A binder for this site on the Bacteriophage T5 Orf172 DNA-binding domain-containing protein, from Enterobacterales, has to satisfy two kinds of chemistry at once. Much of the surface is charged, with arginines and lysines interspersed with acids, while one helix presents a greasy patch of aromatic and aliphatic side chains.

The target sequence is: MLEAITPIYEGKAELINKQIAPIVDKFERGYLYVLRLTNGYTKIGISADPTLRLKSLKRGLRSTGVEFDKLWLSVSHINYKENEKEALSFLAEKKKDGEFFKVSFKEALSVVKDLSVKTSFSLEEVEEKEAQRAKFNNWLNDIHGLPRQQKN

The starting design is a three-helix minibinder of 90 residues: ENFSYEQIVDFFDDMAEELEVEVASVLKKSKSEELLEKYEAADDAYEELRDKLRNSPEEGEVDEELVELIKKFFEKKRELNEEIDRIENR

Co-folded model of the target and the binder:
Amino acid sequence: MLEAITPIYEGKAELINKQIAPIVDKFERGYLYVLRLTNGYTKIGISADPTLRLKSLKRGLRSTGVEFDKLWLSVSHINYKENEKEALSFLAEKKKDGEFFKVSFKEALSVVKDLSVKTSFSLEEVEEKEAQRAKFNNWLNDIHGLPRQQKN
Amino acid sequence: ENFSYEQIVDFFDDMAEELEVEVASVLKKSKSEELLEKYEAADDAYEELRDKLRNSPEEGEVDEELVELIKKFFEKKRELNEEIDRIENR
Repeated sequence: MLEAITPIYEGKAELINKQIAPIVDKFERGYLYVLRLTNGYTKIGISADPTLRLKSLKRGLRSTGVEFDKLWLSVSHINYKENEKEALSFLAEKKKDGEFFKVSFKEALSVVKDLSVKTSFSLEEVEEKEAQRAKFNNWLNDIHGLPRQQKN
Repeated sequence: ENFSYEQIVDFFDDMAEELEVEVASVLKKSKSEELLEKYEAADDAYEELRDKLRNSPEEGEVDEELVELIKKFFEKKRELNEEIDRIENR
């Protein structure tokens, strides 16, 4: 079932560490966020733990003079990875610098506010995900034995 | 069994998600700067792996560069897990 995406937080990004508890659900759920920087660039991203994610992003920016400004953070939902891909597709033509787009916070919000959230998997989907995970783990074991270089 | 690059990236996205949650839980208790640095190294390796997969739009064989990026990610993940163990075991 799909529902309209709604935020659990919108406001000054510096306040999130004091207001948002981390997700305790370790599997298949996460958040979509919109982060505006003081330099006028905006990032749309995803995280299972926005507090840790933003802390790491802030550390990466600390020598640049660029600060966080505003944050919009979605409800926790399972299709957050697909929602990121869809949101970024709507910004494909915009000027960017790495992961940051030269778009206003309002414009980025207009892109994400049209998204939908999925809150559960069907039984069939759960079974397929579990089967694929098992197959992938076997595949990983196989590639550890792959030759790094072939000789004649 | 062959996997598309999209399937491979989905799996590593899931692993990165699980790491983020686990590290956040430990950091809430310990506030270890060394753990945070090791997490960031693992996350950097994951992003490098993710970029390789996303910049290869066609289905192809797993090349040596992809194998090395996967091994690098697991090396950083192992180092991170060892630090978690040190913090929790003392």

All structures here are computed, and each effect comes from comparing predicted interfaces, with nothing measured. Every step edits the parent sequence, meaning the best design so far, and is judged against it.

The first step is Y39W, in the binder's second helix, and the predicted effect is strongly positive. The tyrosine rests against target Leu52 and hydrogen-bonds to target Arg53. Tryptophan gives up that bond and lies across the target's Leu52, Arg53 and Ser56. Binder Glu20 also gains a hydrogen bond to the backbone of target Asp49, and binder Glu47 a salt bridge to Arg53. The broader indole probably covers this helical surface better, which seems to outweigh the lost bond. Trp39 joins the parent sequence.

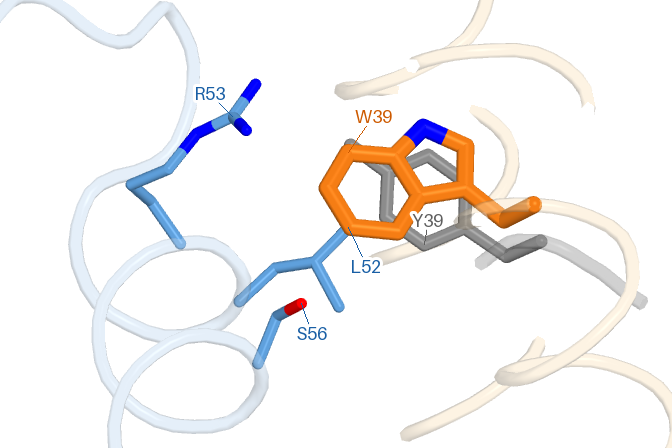
Y39W beside target Leu52, Arg53 and Ser56, with the old side chain in gray, the new one in orange and target residues in blue. Only one of the repeated predictions is pictured each time, with dashes for its possible hydrogen bonds; only those that persist from model to model count as bonds in the text.

For E20S, in the first helix, the predicted effect is strongly negative. The glutamate hydrogen-bonds to target Ser47 and to the backbone of target Ala48 and Asp49, while pairing with target Arg53. Serine merely grazes the target's Asp49 and Leu52. Being short and uncharged, it presumably cannot serve a spot where hydrogen-bond donors and an arginine converge, and new salt bridges farther along the binder helix do not compensate. Glu20 stays.

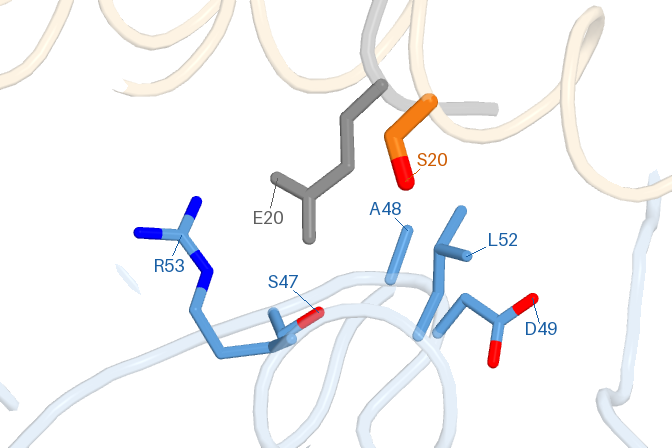
E20S with target Ser47, Ala48, Asp49, Leu52 and Arg53.

The next step combines I8M in the first helix with L36F and E37D in the second, for a neutral predicted effect. Methionine meets target Phe136 and Trp139 just as isoleucine does. Phenylalanine keeps the leucine's contacts with target Lys55 and Arg59 and adds target Leu52 and Ser56, while aspartate turns a glancing contact with Arg59 into a salt bridge. The extra contacts bring no net gain, and none of the edits is kept.

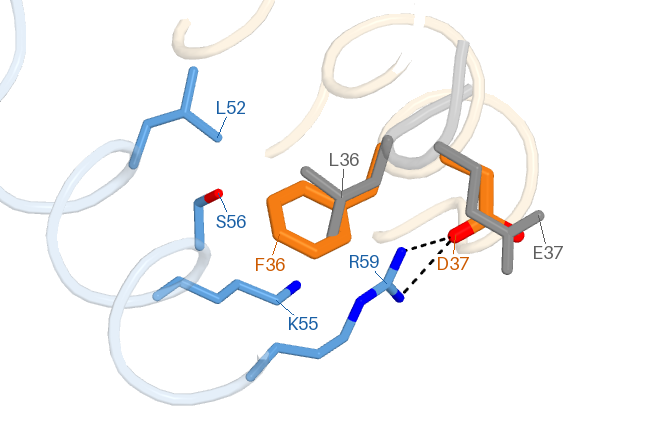
L36F and E37D near target Leu52, Lys55, Ser56 and Arg59.

E75D, in the third helix, leaves the prediction essentially unchanged. Neither acid makes a lasting contact with the target, so shortening the side chain plausibly matters little. The salt bridge from binder Glu47 to target Arg53 disappears without evident cost. The parent sequence stands.

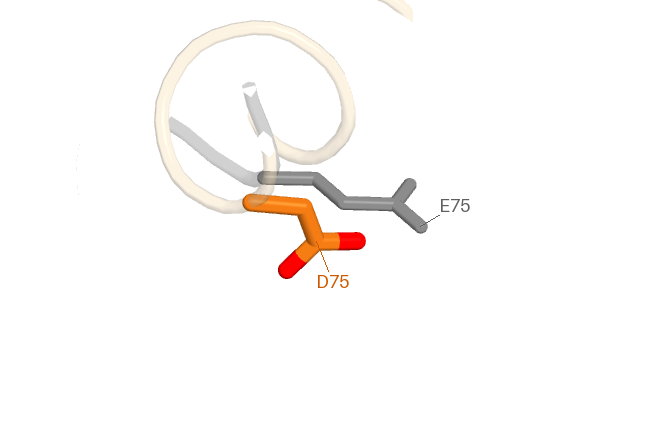
E75D, with no target residue near enough to be drawn.

With R50K, in the second helix, the predicted effect is neutral. The arginine only brushes target Glu84, and lysine keeps the charge without finding a regular partner, so there appears to be little to lose. The edit is dropped.

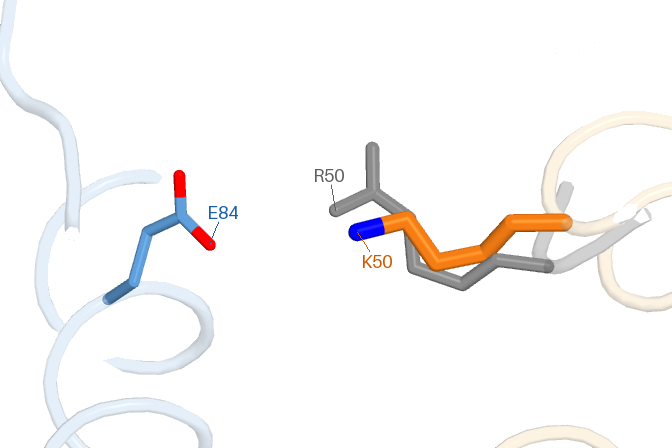
R50K and target Glu84.

F11Y and E18H in the first helix, together with E40N in the second, have a strongly negative predicted effect. Tyrosine stays against target Arg133 and Phe136, trades target Gln132 for Leu140, and hydrogen-bonds to target Asn137. Histidine gives up the glutamate's salt bridge to Arg133 and turns to target Lys26. Asparagine keeps the hydrogen bond to target Ser56 but loses the salt bridge to target Arg59, as does binder Glu33. Removing acids that face arginines is a plausible cause, though no single edit can be blamed. All three are discarded.

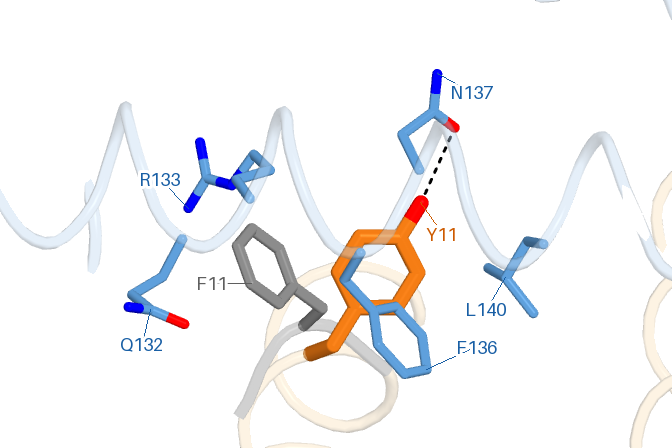
F11Y among target Gln132, Arg133, Phe136, Asn137 and Leu140.

One edit in each helix, E17S, L36F and K71R, adds up to no appreciable predicted change. Binder Glu17 hydrogen-bonds to target Tyr80 and the backbone of target Glu28 and Arg29, and pairs with target Lys81; serine retains only the bond to Tyr80. The phenylalanine again spreads from target Leu52 to Arg59, and the arginine reaches target Pro147 where lysine has no steady partner. Binder Asp10 takes over the pairing with Lys81. Either the glutamate's network is worth little or the gains offset its loss. The parent sequence is retained.

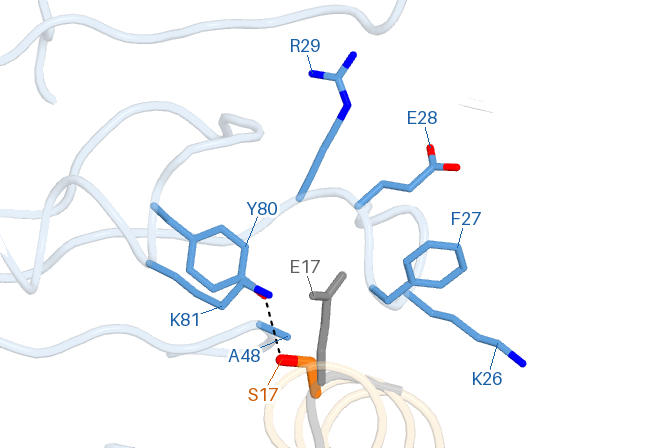
E17S with nearby target residues, including Glu28, Arg29, Tyr80 and Lys81.

The predicted effect of V67I, in the third helix, is neutral. Valine makes only fleeting contact with target Ile143, and isoleucine, despite its extra carbon, makes none that persists. The position seems peripheral, and valine remains.

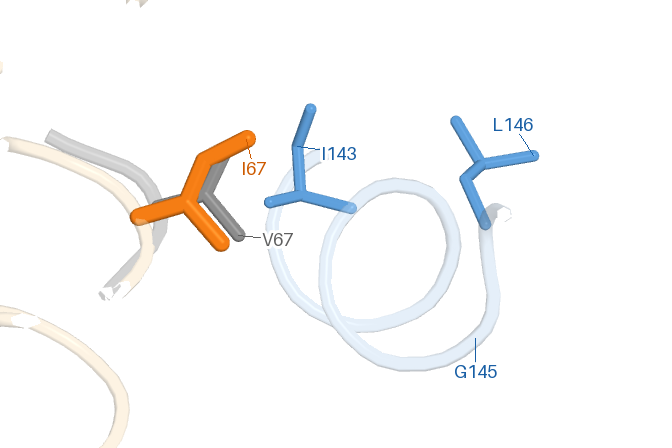
V67I near target Ile143, Gly145 and Leu146.

When E1Q at the binder's N terminus, E20Y in the first helix and F74N in the third are made together, the predicted effect is strongly negative. In the parent sequence, Glu1 skims target Lys135 and Trp139, Glu20 holds its network around target Ser47 and Arg53, and Phe74 leans on target Leu140. The edited binder cannot be placed reliably, so its contacts are unknown. Losing the Glu20 carboxylate is a natural suspect after E20S, but a polar asparagine facing a leucine could also contribute. Nothing is carried forward.

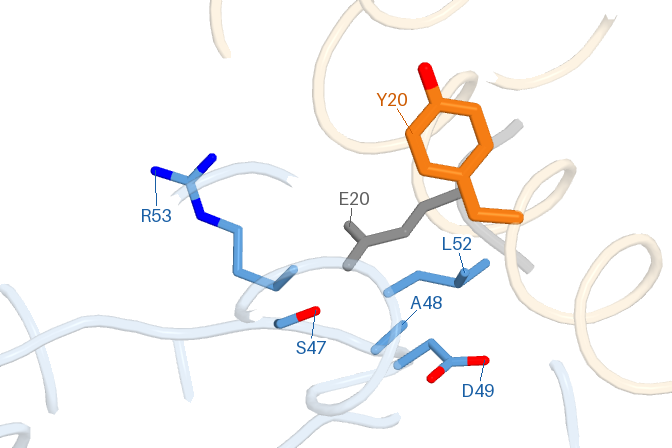
E20Y with target Ser47, Ala48, Asp49, Leu52 and Arg53.

E1Y on its own is neutral in the prediction. Tyrosine settles against target Trp139, which the glutamate hardly reaches. An aromatic contact from a chain end may be too mobile to add much, and the parent sequence keeps Glu1.

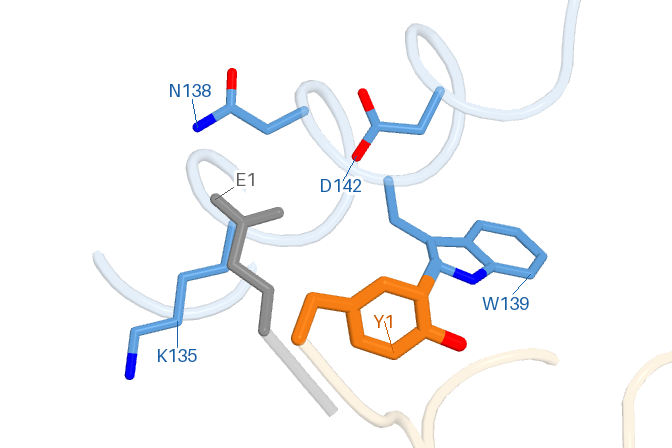
E1Y beside target Lys135, Asn138, Trp139 and Asp142.

L27I, in the first helix, makes no real predicted difference. Leucine lightly touches target Leu52, and isoleucine touches it and target Lys55 just as lightly. Moving the branch point creates no substantial packing, and the edit is set aside.

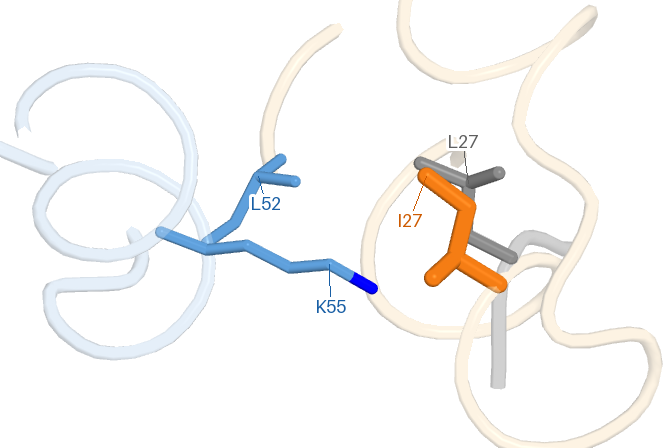
L27I near target Leu52 and Lys55.

Taken alone, I8M has a neutral predicted effect. Both side chains lie against target Phe136 and Trp139, suggesting that these rings accept a flexible hydrophobic partner as readily as a branched one. Binder Ile8 remains.

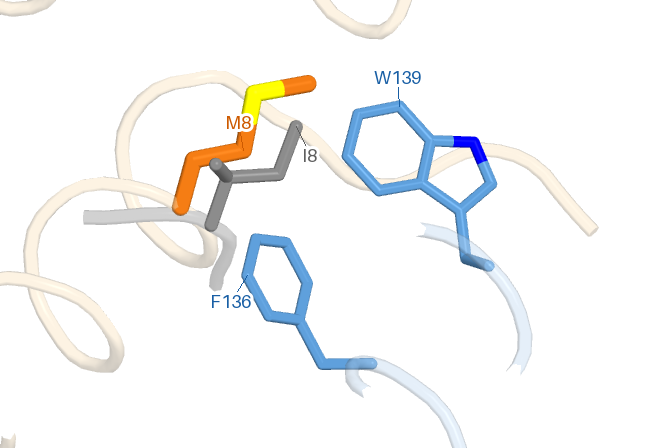
I8M against target Phe136 and Trp139.

For A24S, in the first helix, the predicted effect is negative. Alanine sits against target Asp49 and Leu52; serine keeps those contacts and adds a hydrogen bond to Asp49. The local contacts therefore do not explain the loss. Stripping water from a hydroxyl in this close approach may cost more than the bond returns, and binder Ile70 also loses touch with target Trp139. The serine is not kept.

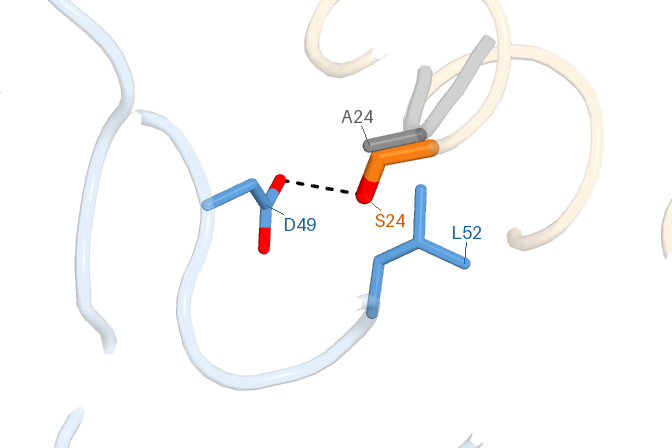
A24S with target Asp49 and Leu52.

F74M, in the third helix, leaves the prediction about level. Methionine preserves the phenylalanine's contact with target Leu140 and also reaches target His144. An aromatic ring appears unnecessary here, but replacing it offers no advantage, so Phe74 stays.

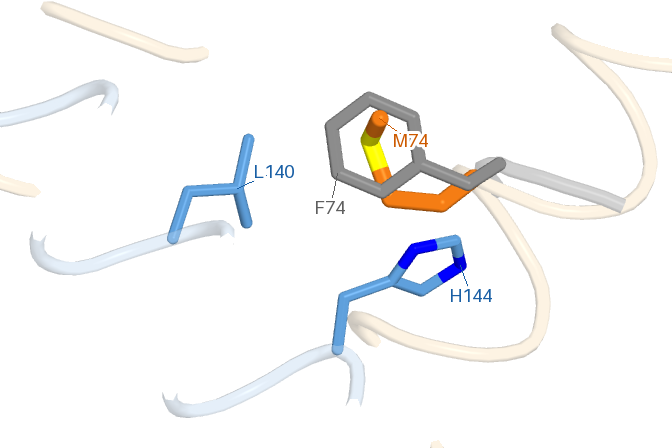
F74M beside target Leu140 and His144.

E17M and A24G in the first helix come with E75D in the third, and the predicted effect is positive. Methionine exchanges the glutamate's hydrogen bonds and salt bridge for packing against target Ile46, Ser47, Ala48 and Tyr80. Glycine, lacking alanine's methyl group, only skims target Asp49 and Leu52, and position 75 still has no lasting contact. Salt bridges shift as well: binder Glu6, Asp10 and Arg54 pair with target Lys85, Lys81 and Glu84, respectively, while binder Asp14 and Glu47 release target Lys129 and Arg53.

Methionine may suit the nonpolar surface around Ile46 and Tyr80, and glycine may ease a tight approach, which would fit the result with serine. E75D was neutral alone, so the other two are likelier contributors, but neither is isolated. All three enter the parent sequence.

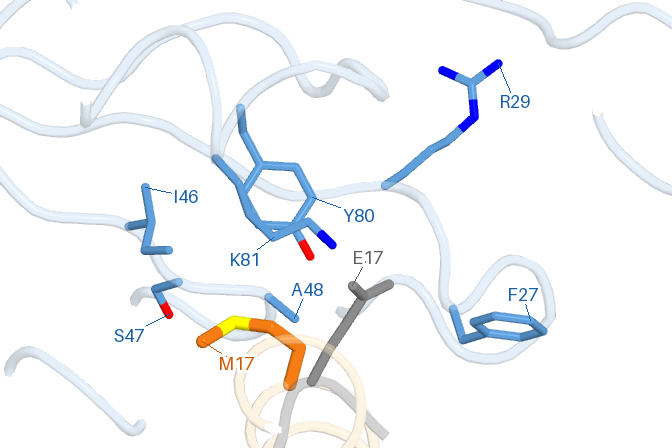
E17M with nearby target residues, including Ile46, Ser47, Ala48, Tyr80 and Lys81.

The combination of I8N, R50M and F74L, one in each helix, gives a negative predicted effect. Asparagine still contacts target Phe136 and Trp139, but offers those rings a polar amide in place of isoleucine's hydrocarbon. Binder Arg50 now forms salt bridges with target Glu84 and Glu99 in the parent sequence, and methionine forfeits them. Leucine keeps the contact with target Leu140 and adds His144, much as methionine did at position 74 without harm. That points toward the first two edits without separating them. The parent sequence is unchanged.

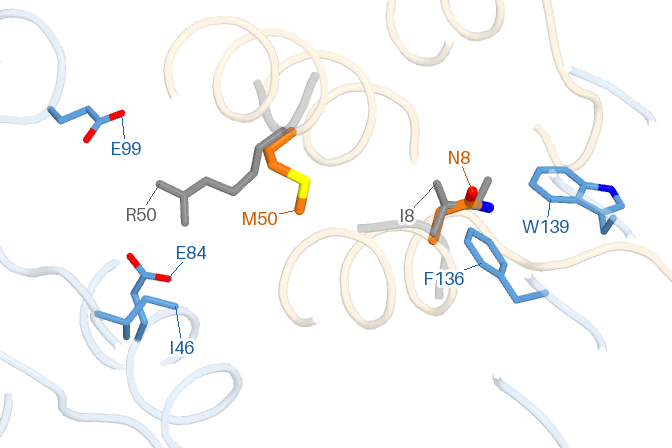
I8N and R50M with target Ile46, Glu84, Glu99, Phe136 and Trp139.

I8M and F12L in the first helix, with K71R in the third, produce a neutral predicted effect. Methionine again matches isoleucine against target Phe136 and Trp139. Leucine loses the phenylalanine's contact with Phe136, while arginine rests on target His144, which lysine scarcely reaches. These changes may each be minor or may cancel, and none is adopted.

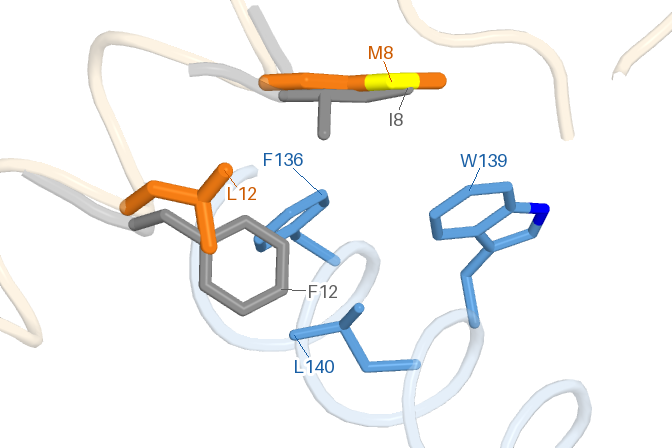
I8M and F12L near target Phe136, Trp139 and Leu140.

The best design overall carries E17M, A24G, Y39W and E75D. Its interface is modelled with confidence, and the predicted effect relative to the start is strongly positive.

Its sequence is: ENFSYEQIVDFFDDMAMELEVEVGSVLKKSKSEELLEKWEAADDAYEELRDKLRNSPEEGEVDEELVELIKKFFDKKRELNEEIDRIENR

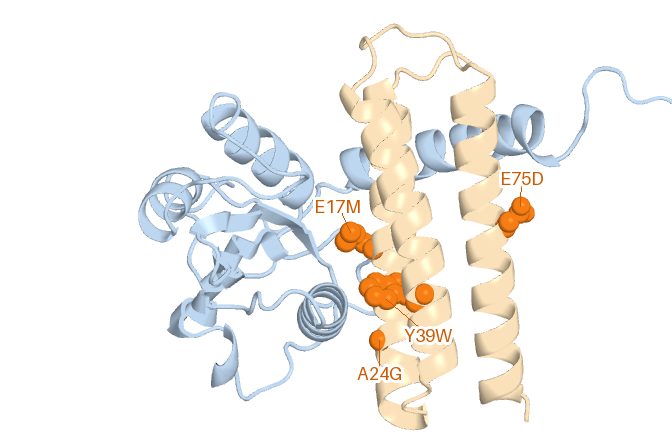
The whole final complex, with the target in pale blue, the binder in pale orange and side chains that differ from the start as orange spheres.

The predictions most clearly favor a broad aromatic at binder position 39, where tryptophan covers target Leu52, Arg53 and Ser56, and a glutamate at position 20 to engage target Ser47, the Asp49 backbone and Arg53. Both preferences rest on single edits. Methionine at 17, against target Ile46 and Tyr80, and glycine at 24 are supported only in combination.

Around this core, the favored design sets hydrophobic side chains at binder positions 3, 8, 11, 70 and 74 against the patch formed by target Phe136, Trp139 and Leu140, with methionine tolerated at 8 and 74. It also matches charges, with binder Glu18 facing target Arg133, binder Glu33 and Glu40 facing target Arg59, and binder Arg50 facing target Glu84 and Glu99.

The predictions argue against serine at 20 or 24 and, less certainly because the edits came in groups, against polar residues on the hydrophobic patch or neutralizing those charge pairs. Extra contacts at the rim bring little predicted benefit.